Student: What is the target, and where is the site?

Tutor: It is an alkyl hydroperoxide reductase from Balneolaceae. The site combines helical surfaces with neighbouring loops, mixing hydrophobic and acidic side chains.

Student: Here is the target sequence: MKTFLVFVLILMFGITTPGDKILVNATADQIVEKIAEFKNEKPVLVNFWATWCAPCIEEFPFLMKLNKEYEGQFKLIFVSGDFEEAREDAVAFLKKQGVDFETYFKVGKDNDFITTISNEWTGALPFTIVYNKKGEVSAAWEGKAEFETFESELLNVINED

And the starting nanobody, numbered sequentially rather than by an antibody scheme: QVQLVESGGGLVRTGGSLRLSCAASGSDLSDYAFKWYRQAPGLQREWIATIINSDYEYYASSVEGRFTGSRENEETVYLYLNNLEPEDTAVYYCEVRDEYGRLSYWGQGTQVTVSS

In silico complex, binder last:
């Protein structure tokens, strides 16, 4: 019965409702590994956001537009910096935005998370990093951006062959 | 140094309506997201709405279609509670966070009681 209980506990932590699969717990190391999965395949754009961050919410539709217009040419990764009490808020927002793919919910200590992701990041949101096909950082910035900025930075790494 | 005050709660019959308000002071709040939470006795606090401006408002499934938020200006948000049910009985709180998410500010809450 120990093996069955362990299996059930793993399933309980790994089993998500449709809404839970949209927002999956991840450490900074797990985010880095997710980005690395696309090395030598396609560029990656990572956006760090939270429901308490009004400029994050305001720019989010631009990222969804980008994902639709450049489908298959890059990987879009969303990472929520919300606290556990706001998990339902984050899920509701992602659904309203039409997100139908897995996104991540930050876990771990803030300073360790921030430093692991980028030495240039103060922890302010929104934060965007663009990685080229070789897995190298091409651009990174804090603060709200317009669609044209997202598109320009993405095209730099898409057009690099 | 942000202060929030909720008001507008009261006793109402099933099917009734109330308007809650959240008044903020102490800072420029133009870039802040206002959140509404509620807490019934013995239960955990439940997120119910996030209100940024007229273009960005969204709700928990338990209240969607019945509750509507609005932001009047940088310092004041409303929550219109319609078609109230006894299950909506709770203390209602508003909340904002600073730009780094490190500090949260809460009001003391306003009681809504829905009678059968």
């Amino acid at each position: 019965m120990k093996t069955f209980l362990v299996f059930v506990l793993i399933l309980m932590f790994g089993i998500t409702t449709p809404g839970d699969k949209i927002l999956v717990n991840a450490t900074a190391d797990q985010i880095v590994e997710k980005i690395a999965e696309f090395k030598n395949e396609k560029p990656v754009l990572v956006n760090f956001w939270a429901t308490w961050c009004a400029p994050c919410i305001e720019e989010f539709p631009f990222l969804m537009k980008l994902n639709k217009e450049y489908e298959g040419q890059f990987k879009l990764i969303f990472v929520s910096g919300d606290f556990e009490e706001a998990r339902e808020d984050a899920v509701a927002f992602l659904k309203k935005q039409g997100v139908d793919f897995e996104t991540y919910f930050k876990v771990g200590k803030d300073n360790d998370f921030i430093t692991t992701i980028s030495n240039e990041w103060t922890g302010a949101l929104p934060f965007t990093i663009v990685y080229n096909k070789k897995g190298e950082v091409s651009a990174a910035w804090e603060g709200k951006a317009e669609f044209e900025t997202f598109e320009s930075e993405l095209l730099n790494v898409i057009n690099e062959d | 140094q942000v202060q929030l005050v909720e008001s507008g709660g009261g006793l109402v019959r099933t099917g009734g309506s109330l308007r809650l308000s959240c008044a903020a002071s102490g800072s420029d709040l133009s870039d802040y997201a206002f959140k509404w939470y509620r807490q019934a006795p013995g239960l955990q606090r439940e997120w119910i709405a996030t209100i940024i401006n007229s273009d960005y408002e969204y709700y928990a499934s338990s209240v969607e279609g019945r509750f509507t938020g609005s932001r009047e200006n940088e310092e004041t948000v409303y929550l219109y509670l319609n078609n109230l049910e006894p299950e909506d009985t709770a203390v209602y709180y508003c909340e904002v966070r600073d730009e780094y998410g490190r500090l949260s500010y809460w009001g003391q809450g306003t009681q809504v009681t829905v009678s059968s």

How are replacements judged?

Tutor: Each trial is compared with the parent, the best design so far. Structures and outcomes alike come from computational prediction, not measurement.

Student: Is the D31E/A33L variant, altered in CDR1, predicted to bind worse than the parent?

Tutor: Yes, far worse. Leu33 keeps alanine's contact with target Trp52 and adds Ala54, but binder Lys35 and Ile52 lose their respective contacts with those residues. Glu31 also brings its charge near target Glu58. Crowding or repulsion could be responsible.

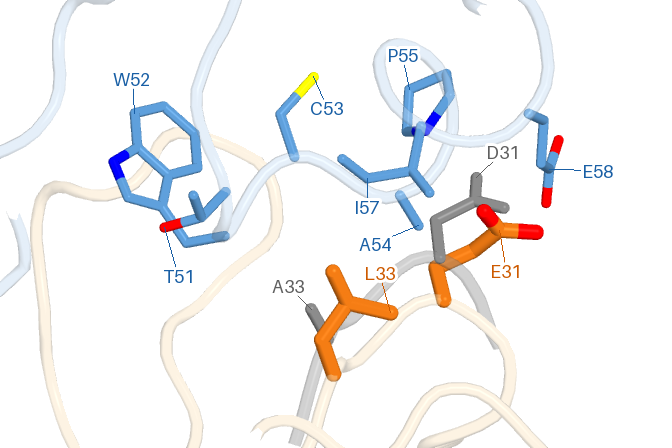
D31E/A33L near target Trp52, Ala54 and Glu58, with old side chains gray, new ones orange and target residues blue. These views use one predicted model apiece and draw its polar contacts as dashes; some don't hold up in repeat predictions, and the text doesn't count them.

Student: What is the predicted consequence of Y56F in CDR2?

Tutor: Improvement. The ring still rests against target Ile57 and Glu58 and now reaches Pro61. Removing the hydroxyl probably suits this largely nonpolar patch. Phe56 joins the parent.

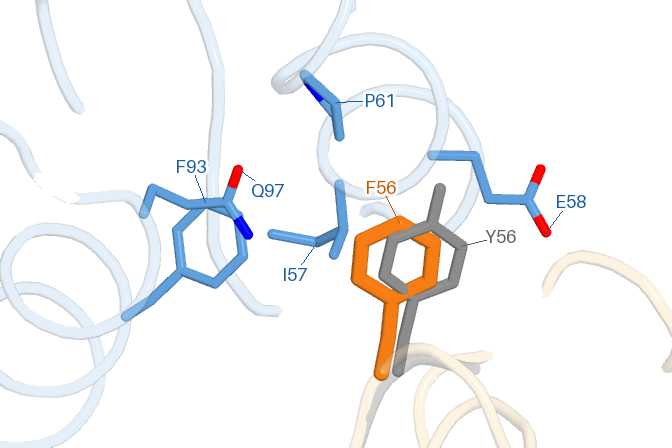
Y56F beside target Ile57, Glu58 and Pro61.

Student: Is complex formation predicted to be favoured or disfavoured by Y32T in CDR1?

Tutor: Neither. Tyrosine only grazes target Ala54, while threonine hydrogen-bonds to the backbone of target Trp52, with no evident benefit.

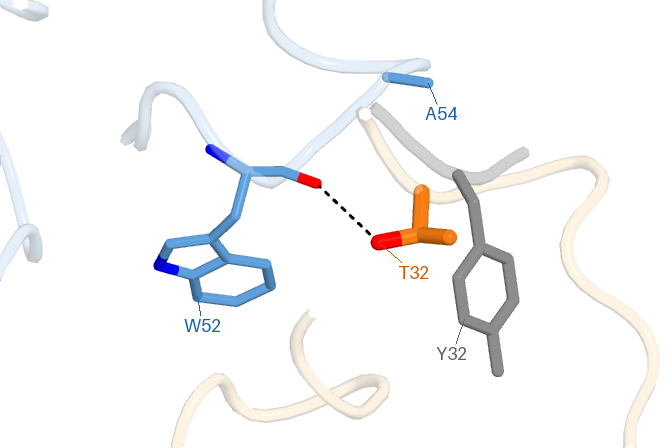
Y32T beside target Trp52 and Ala54.

Student: Where does the prediction put E99I, in CDR3: stronger binder, weaker binder or no change?

Tutor: No change. Glutamate brushes target Trp52 and Leu125. Ile99 hydrogen-bonds to Leu125, but backbone to backbone, which needs no particular side chain.

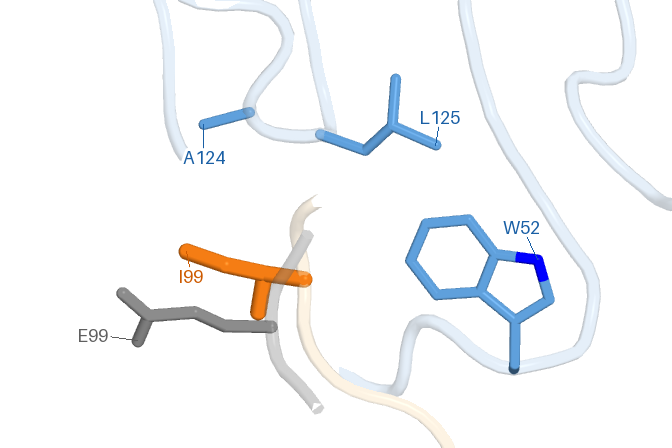
E99I near target Trp52 and Leu125.

Student: Does Y59R/Y100K, spanning CDR2 and CDR3, compromise predicted binding?

Tutor: No, it roughly matches the parent. Position 59 skims target Ala92 either way. Lys100 trades tyrosine's packing against target Gly123 and Ala124 for glancing contacts with Trp52 and Thr122, suggesting that packing is dispensable.

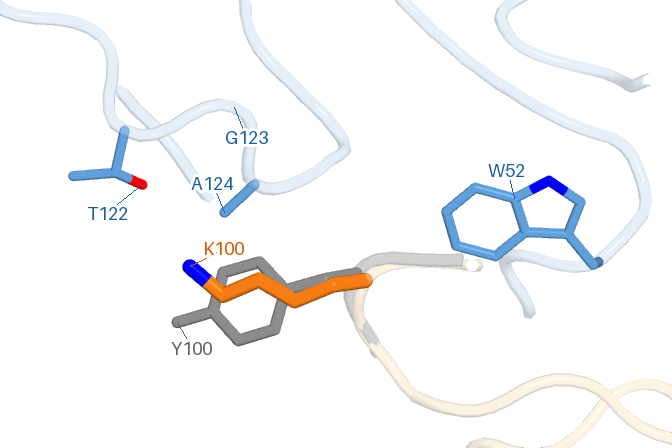
Y100K near target Trp52, Thr122, Gly123 and Ala124.

Student: Is T50S/D98E, in CDR2 and CDR3, expected to be favourable or unfavourable for binding?

Tutor: Unfavourable. Ser50 preserves threonine's hydrogen bond to target Asp89, and Glu98 loses only a faint touch on target Trp52. These contacts don't explain the decline, and neither replacement is isolated.

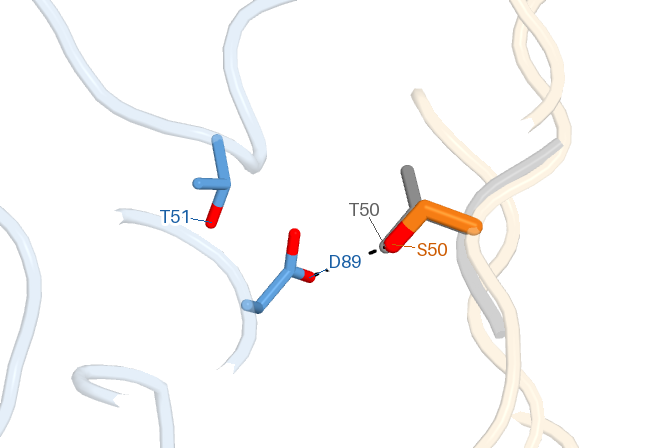
T50S beside target Thr51 and Asp89.

Student: Is K35F/G101N, in CDR1 and CDR3, modelled as a worse binder?

Tutor: Yes, much worse, and the nanobody cannot be placed reliably. In the parent, Lys35 forms salt bridges with target Asp82 and Asp89, hydrogen-bonds to Thr51 and lies against Trp52. Phenylalanine cannot supply those polar interactions. That is a likely cause, though replacing Gly101, which lightly touches target Trp52 and Phe83, may contribute.

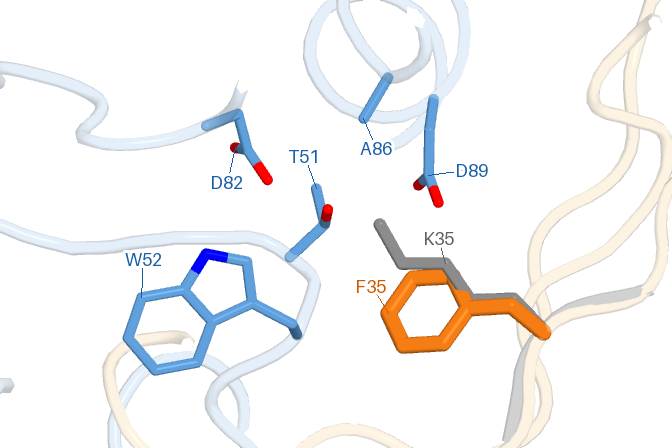
K35F, laid onto the parent's pose, near target Thr51, Trp52, Asp82 and Asp89.

Student: Give me a verdict on the predicted effect of K35E alone.

Tutor: Decline, and a large one. Glutamate keeps contact with target Thr51 and Trp52, but the salt bridges vanish and its negative charge sits near Asp89. New backbone hydrogen bonds elsewhere don't compensate. This acidic pocket appears to want a positive charge.

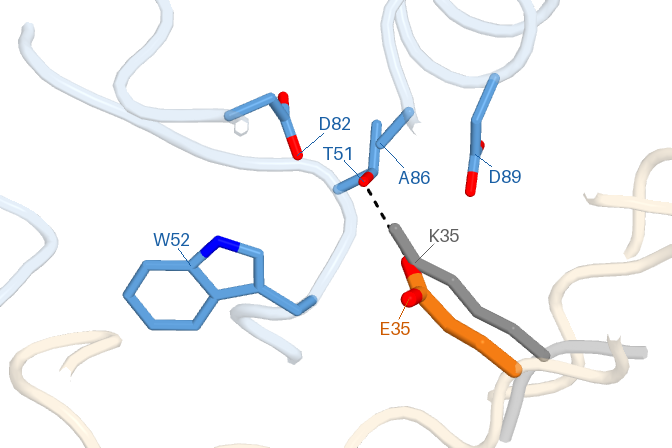
K35E among target Thr51, Trp52, Asp82 and Asp89.

Student: Does Y59F/E99H favour or disfavour the modelled complex?

Tutor: Neither; it is essentially unaffected. Phe59 skims target Ala92 as tyrosine does, and His99 retains only the light touch on target Trp52. Both positions seem peripheral.

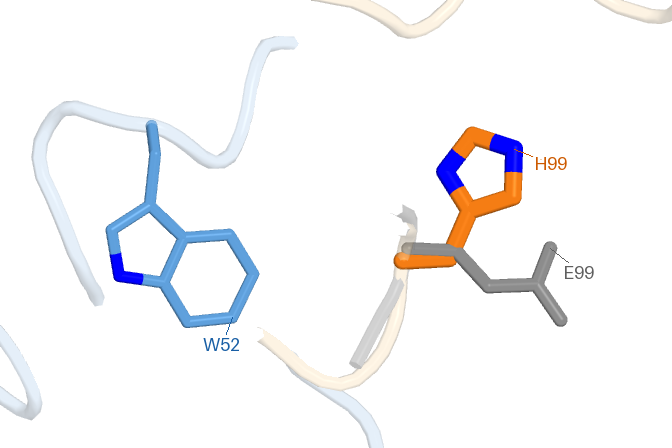
E99H beside target Trp52.

Student: Which predicted bin suits Y100M: stronger, weaker or no change?

Tutor: No change. Methionine gives up the packing against target Gly123 and Ala124 and merely brushes Trp52. With this replacement isolated, the ring does look dispensable.

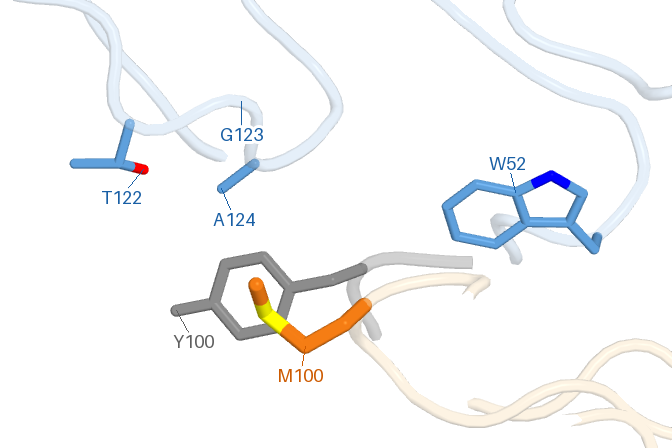
Y100M near target Trp52, Gly123 and Ala124.

Student: Is I52F, in CDR2, expected to compromise binding?

Tutor: Yes, severely. Isoleucine nestles against target Ala54 and Ile57. Phenylalanine keeps those contacts and reaches Glu58, but binder Phe56 loses its own contact with Glu58. The larger ring probably crowds its neighbour.

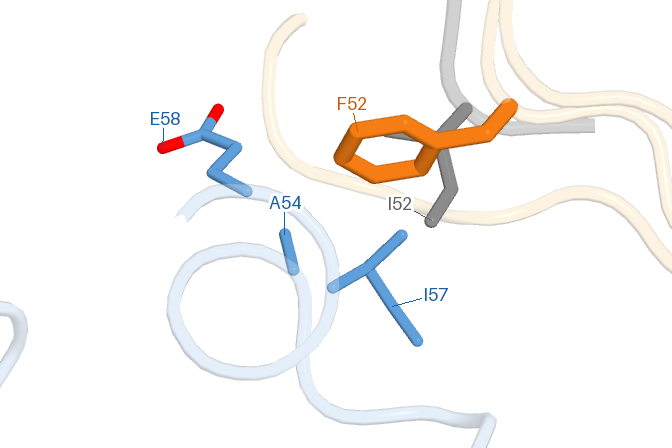
I52F against target Ala54, Ile57 and Glu58.

Student: Is F56Y/Y58W, both in CDR2, favourable or unfavourable for predicted binding?

Tutor: Neither; it looks neutral. Tyr56 keeps phenylalanine's contacts. Tyr58 hydrogen-bonds to target Asp89 and lies along Ala92, Phe93 and Lys96. Tryptophan gives up Lys96 but adds Thr51, Ile57 and a hydrogen bond to the Asp89 backbone. A gain there may offset undoing Y56F. The parent stays.

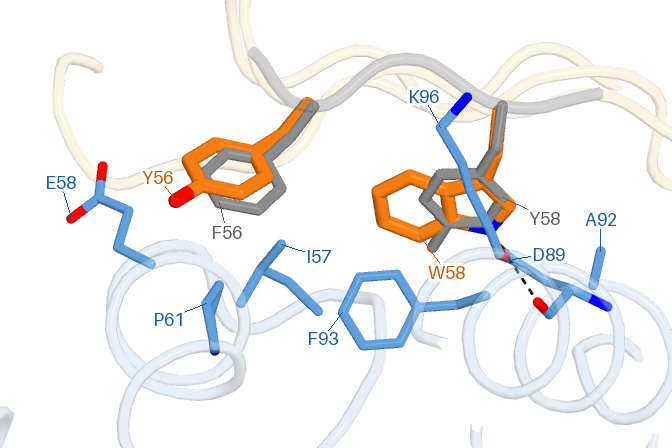
F56Y/Y58W near target Ile57, Pro61, Asp89 and Phe93.

Student: Is Y32K/G101K predicted to bind worse than the parent?

Tutor: Yes, by a wide margin. Lys32 only grazes target Trp52 and Ala54, and Lys101 makes no lasting contact. Binder Arg97 loses its salt bridge to target Glu85, and Tyr100 leaves target Ala124, despite some new contacts elsewhere. Replacing the flexible glycine may reshape CDR3, but Lys32 could also be responsible.

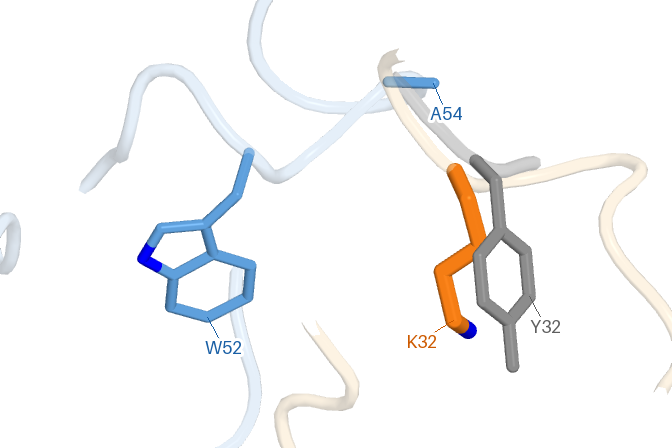
Y32K beside target Trp52 and Ala54.

Student: What verdict describes predicted binding with Y58W/Y100R?

Tutor: Improvement. Trp58 again spans target Thr51, Ile57, Ala92 and Phe93, hydrogen-bonding to Asp89 and its backbone. The indole plausibly suits this mix of nonpolar surface and hydrogen-bond acceptors. Arg100 keeps contact with target Ala124 and bonds to the Thr122 backbone, while binder Glu57 gains a backbone hydrogen bond to target Lys96. The credit cannot be divided from this trial, and both replacements join the parent.

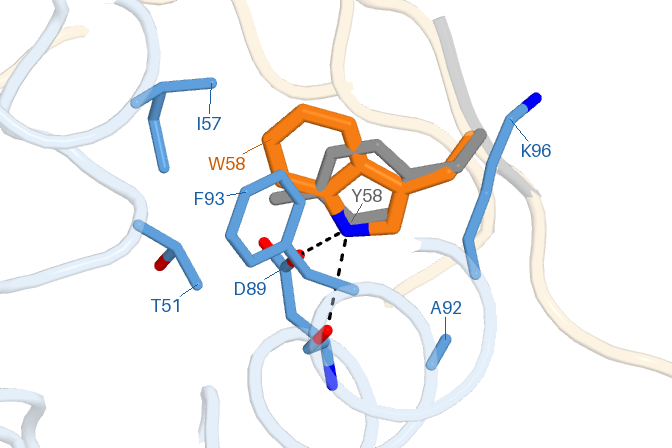
Y58W among target Thr51, Ile57, Asp89, Ala92 and Phe93.

Student: Is the complex computed to be favoured or disfavoured by Y32L/W58I?

Tutor: Disfavoured. Leu32 brushes target Ala54 just as tyrosine does. Ile58 touches target Ala92, Phe93 and Lys96, but loses Thr51, Ile57 and the hydrogen bonds to Asp89. That loss is the likelier cause, though it isn't isolated.

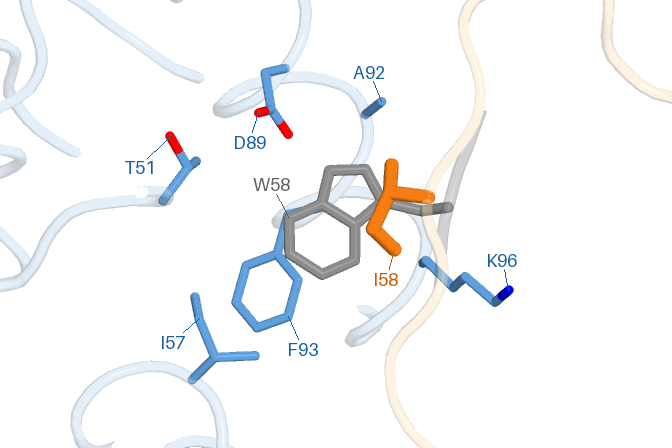
W58I near target Asp89, Ala92, Phe93 and Lys96.

Student: Is R100T predicted to be stronger, weaker or unchanged?

Tutor: Unchanged. Threonine drops arginine's contacts with target Thr122 and Ala124 and only skims Trp52. This suggests that Trp58 supplies most of the gain from Y58W/Y100R. The parent keeps Arg100.

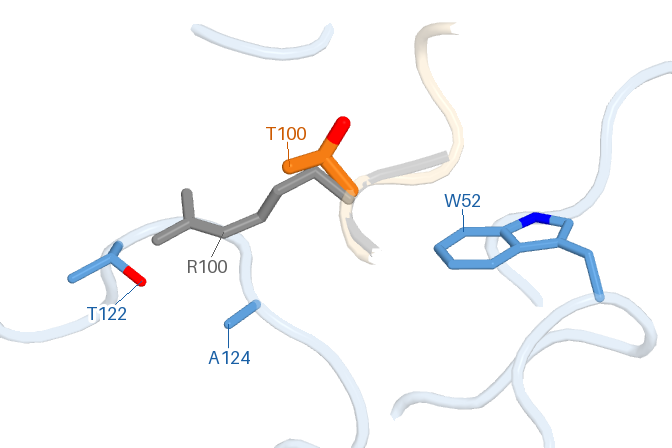
R100T near target Trp52, Thr122 and Ala124.

Student: Does A33D compromise modelled binding?

Tutor: Yes, greatly. Aspartate keeps alanine's contact with target Trp52 and adds Ala54, including a hydrogen bond to its backbone. Burying a charge against these nonpolar residues probably costs more than the bond returns.

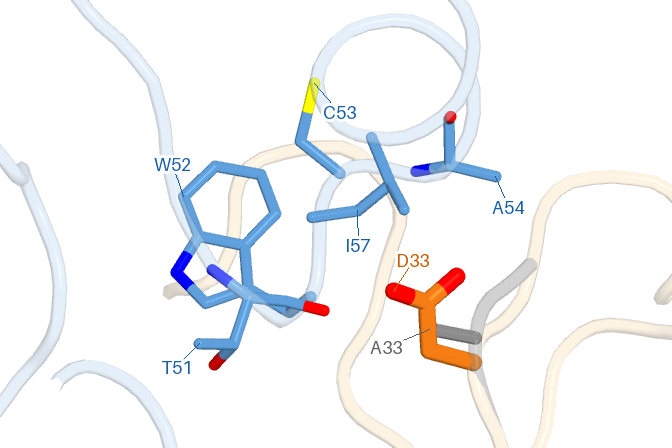
A33D beside target Trp52 and Ala54.

Student: Is A33V expected to be favourable or unfavourable?

Tutor: Neither; it looks neutral. Valine also touches target Trp52 and Ala54, but without a charge and with less bulk than leucine. A small nonpolar side chain seems to fit here. The parent keeps Ala33.

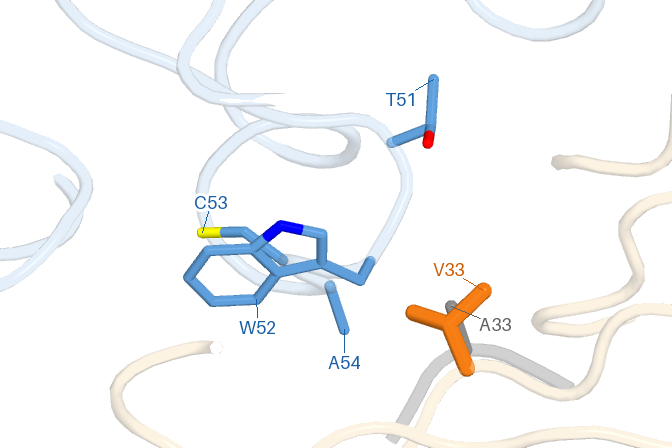
A33V beside target Trp52 and Ala54.

Student: Which design is best overall?

Tutor: The one carrying Y56F/Y58W/Y100R. It is predicted to bind far better than the start, with a confidently modelled interface.

Its sequence is: QVQLVESGGGLVRTGGSLRLSCAASGSDLSDYAFKWYRQAPGLQREWIATIINSDFEWYASSVEGRFTGSRENEETVYLYLNNLEPEDTAVYYCEVRDERGRLSYWGQGTQVTVSS

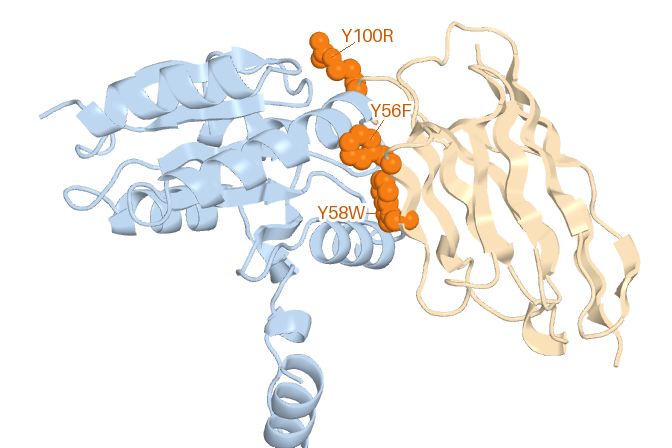
The whole final complex, with the target pale blue, the binder pale orange and side chains differing from the start as orange spheres.

Student: So what does this target want from a binder?

Tutor: The predictions favour a positive charge at binder position 35, lysine here, facing target Asp82 and Asp89. In CDR2 they favour compact, hydrophobic Ile52 against target Ala54 and Ile57, Phe56 beside target Pro61, and probably Trp58, which combines broad packing with hydrogen bonds to Asp89. Position 33 does best small and nonpolar, next to target Trp52.

Binder Trp47 and Thr50 also hydrogen-bond to target Asp89, and Arg97 pairs with target Glu85, though no trial isolates their contributions. Positions 59, 99 and 100 tolerate varied side chains.

The predictions argue against an acidic residue at 33 or 35 and a bulky ring at 52. Less certainly, since the evidence comes from paired replacements, they discourage leucine at 33, isoleucine at 58 and replacing Gly101.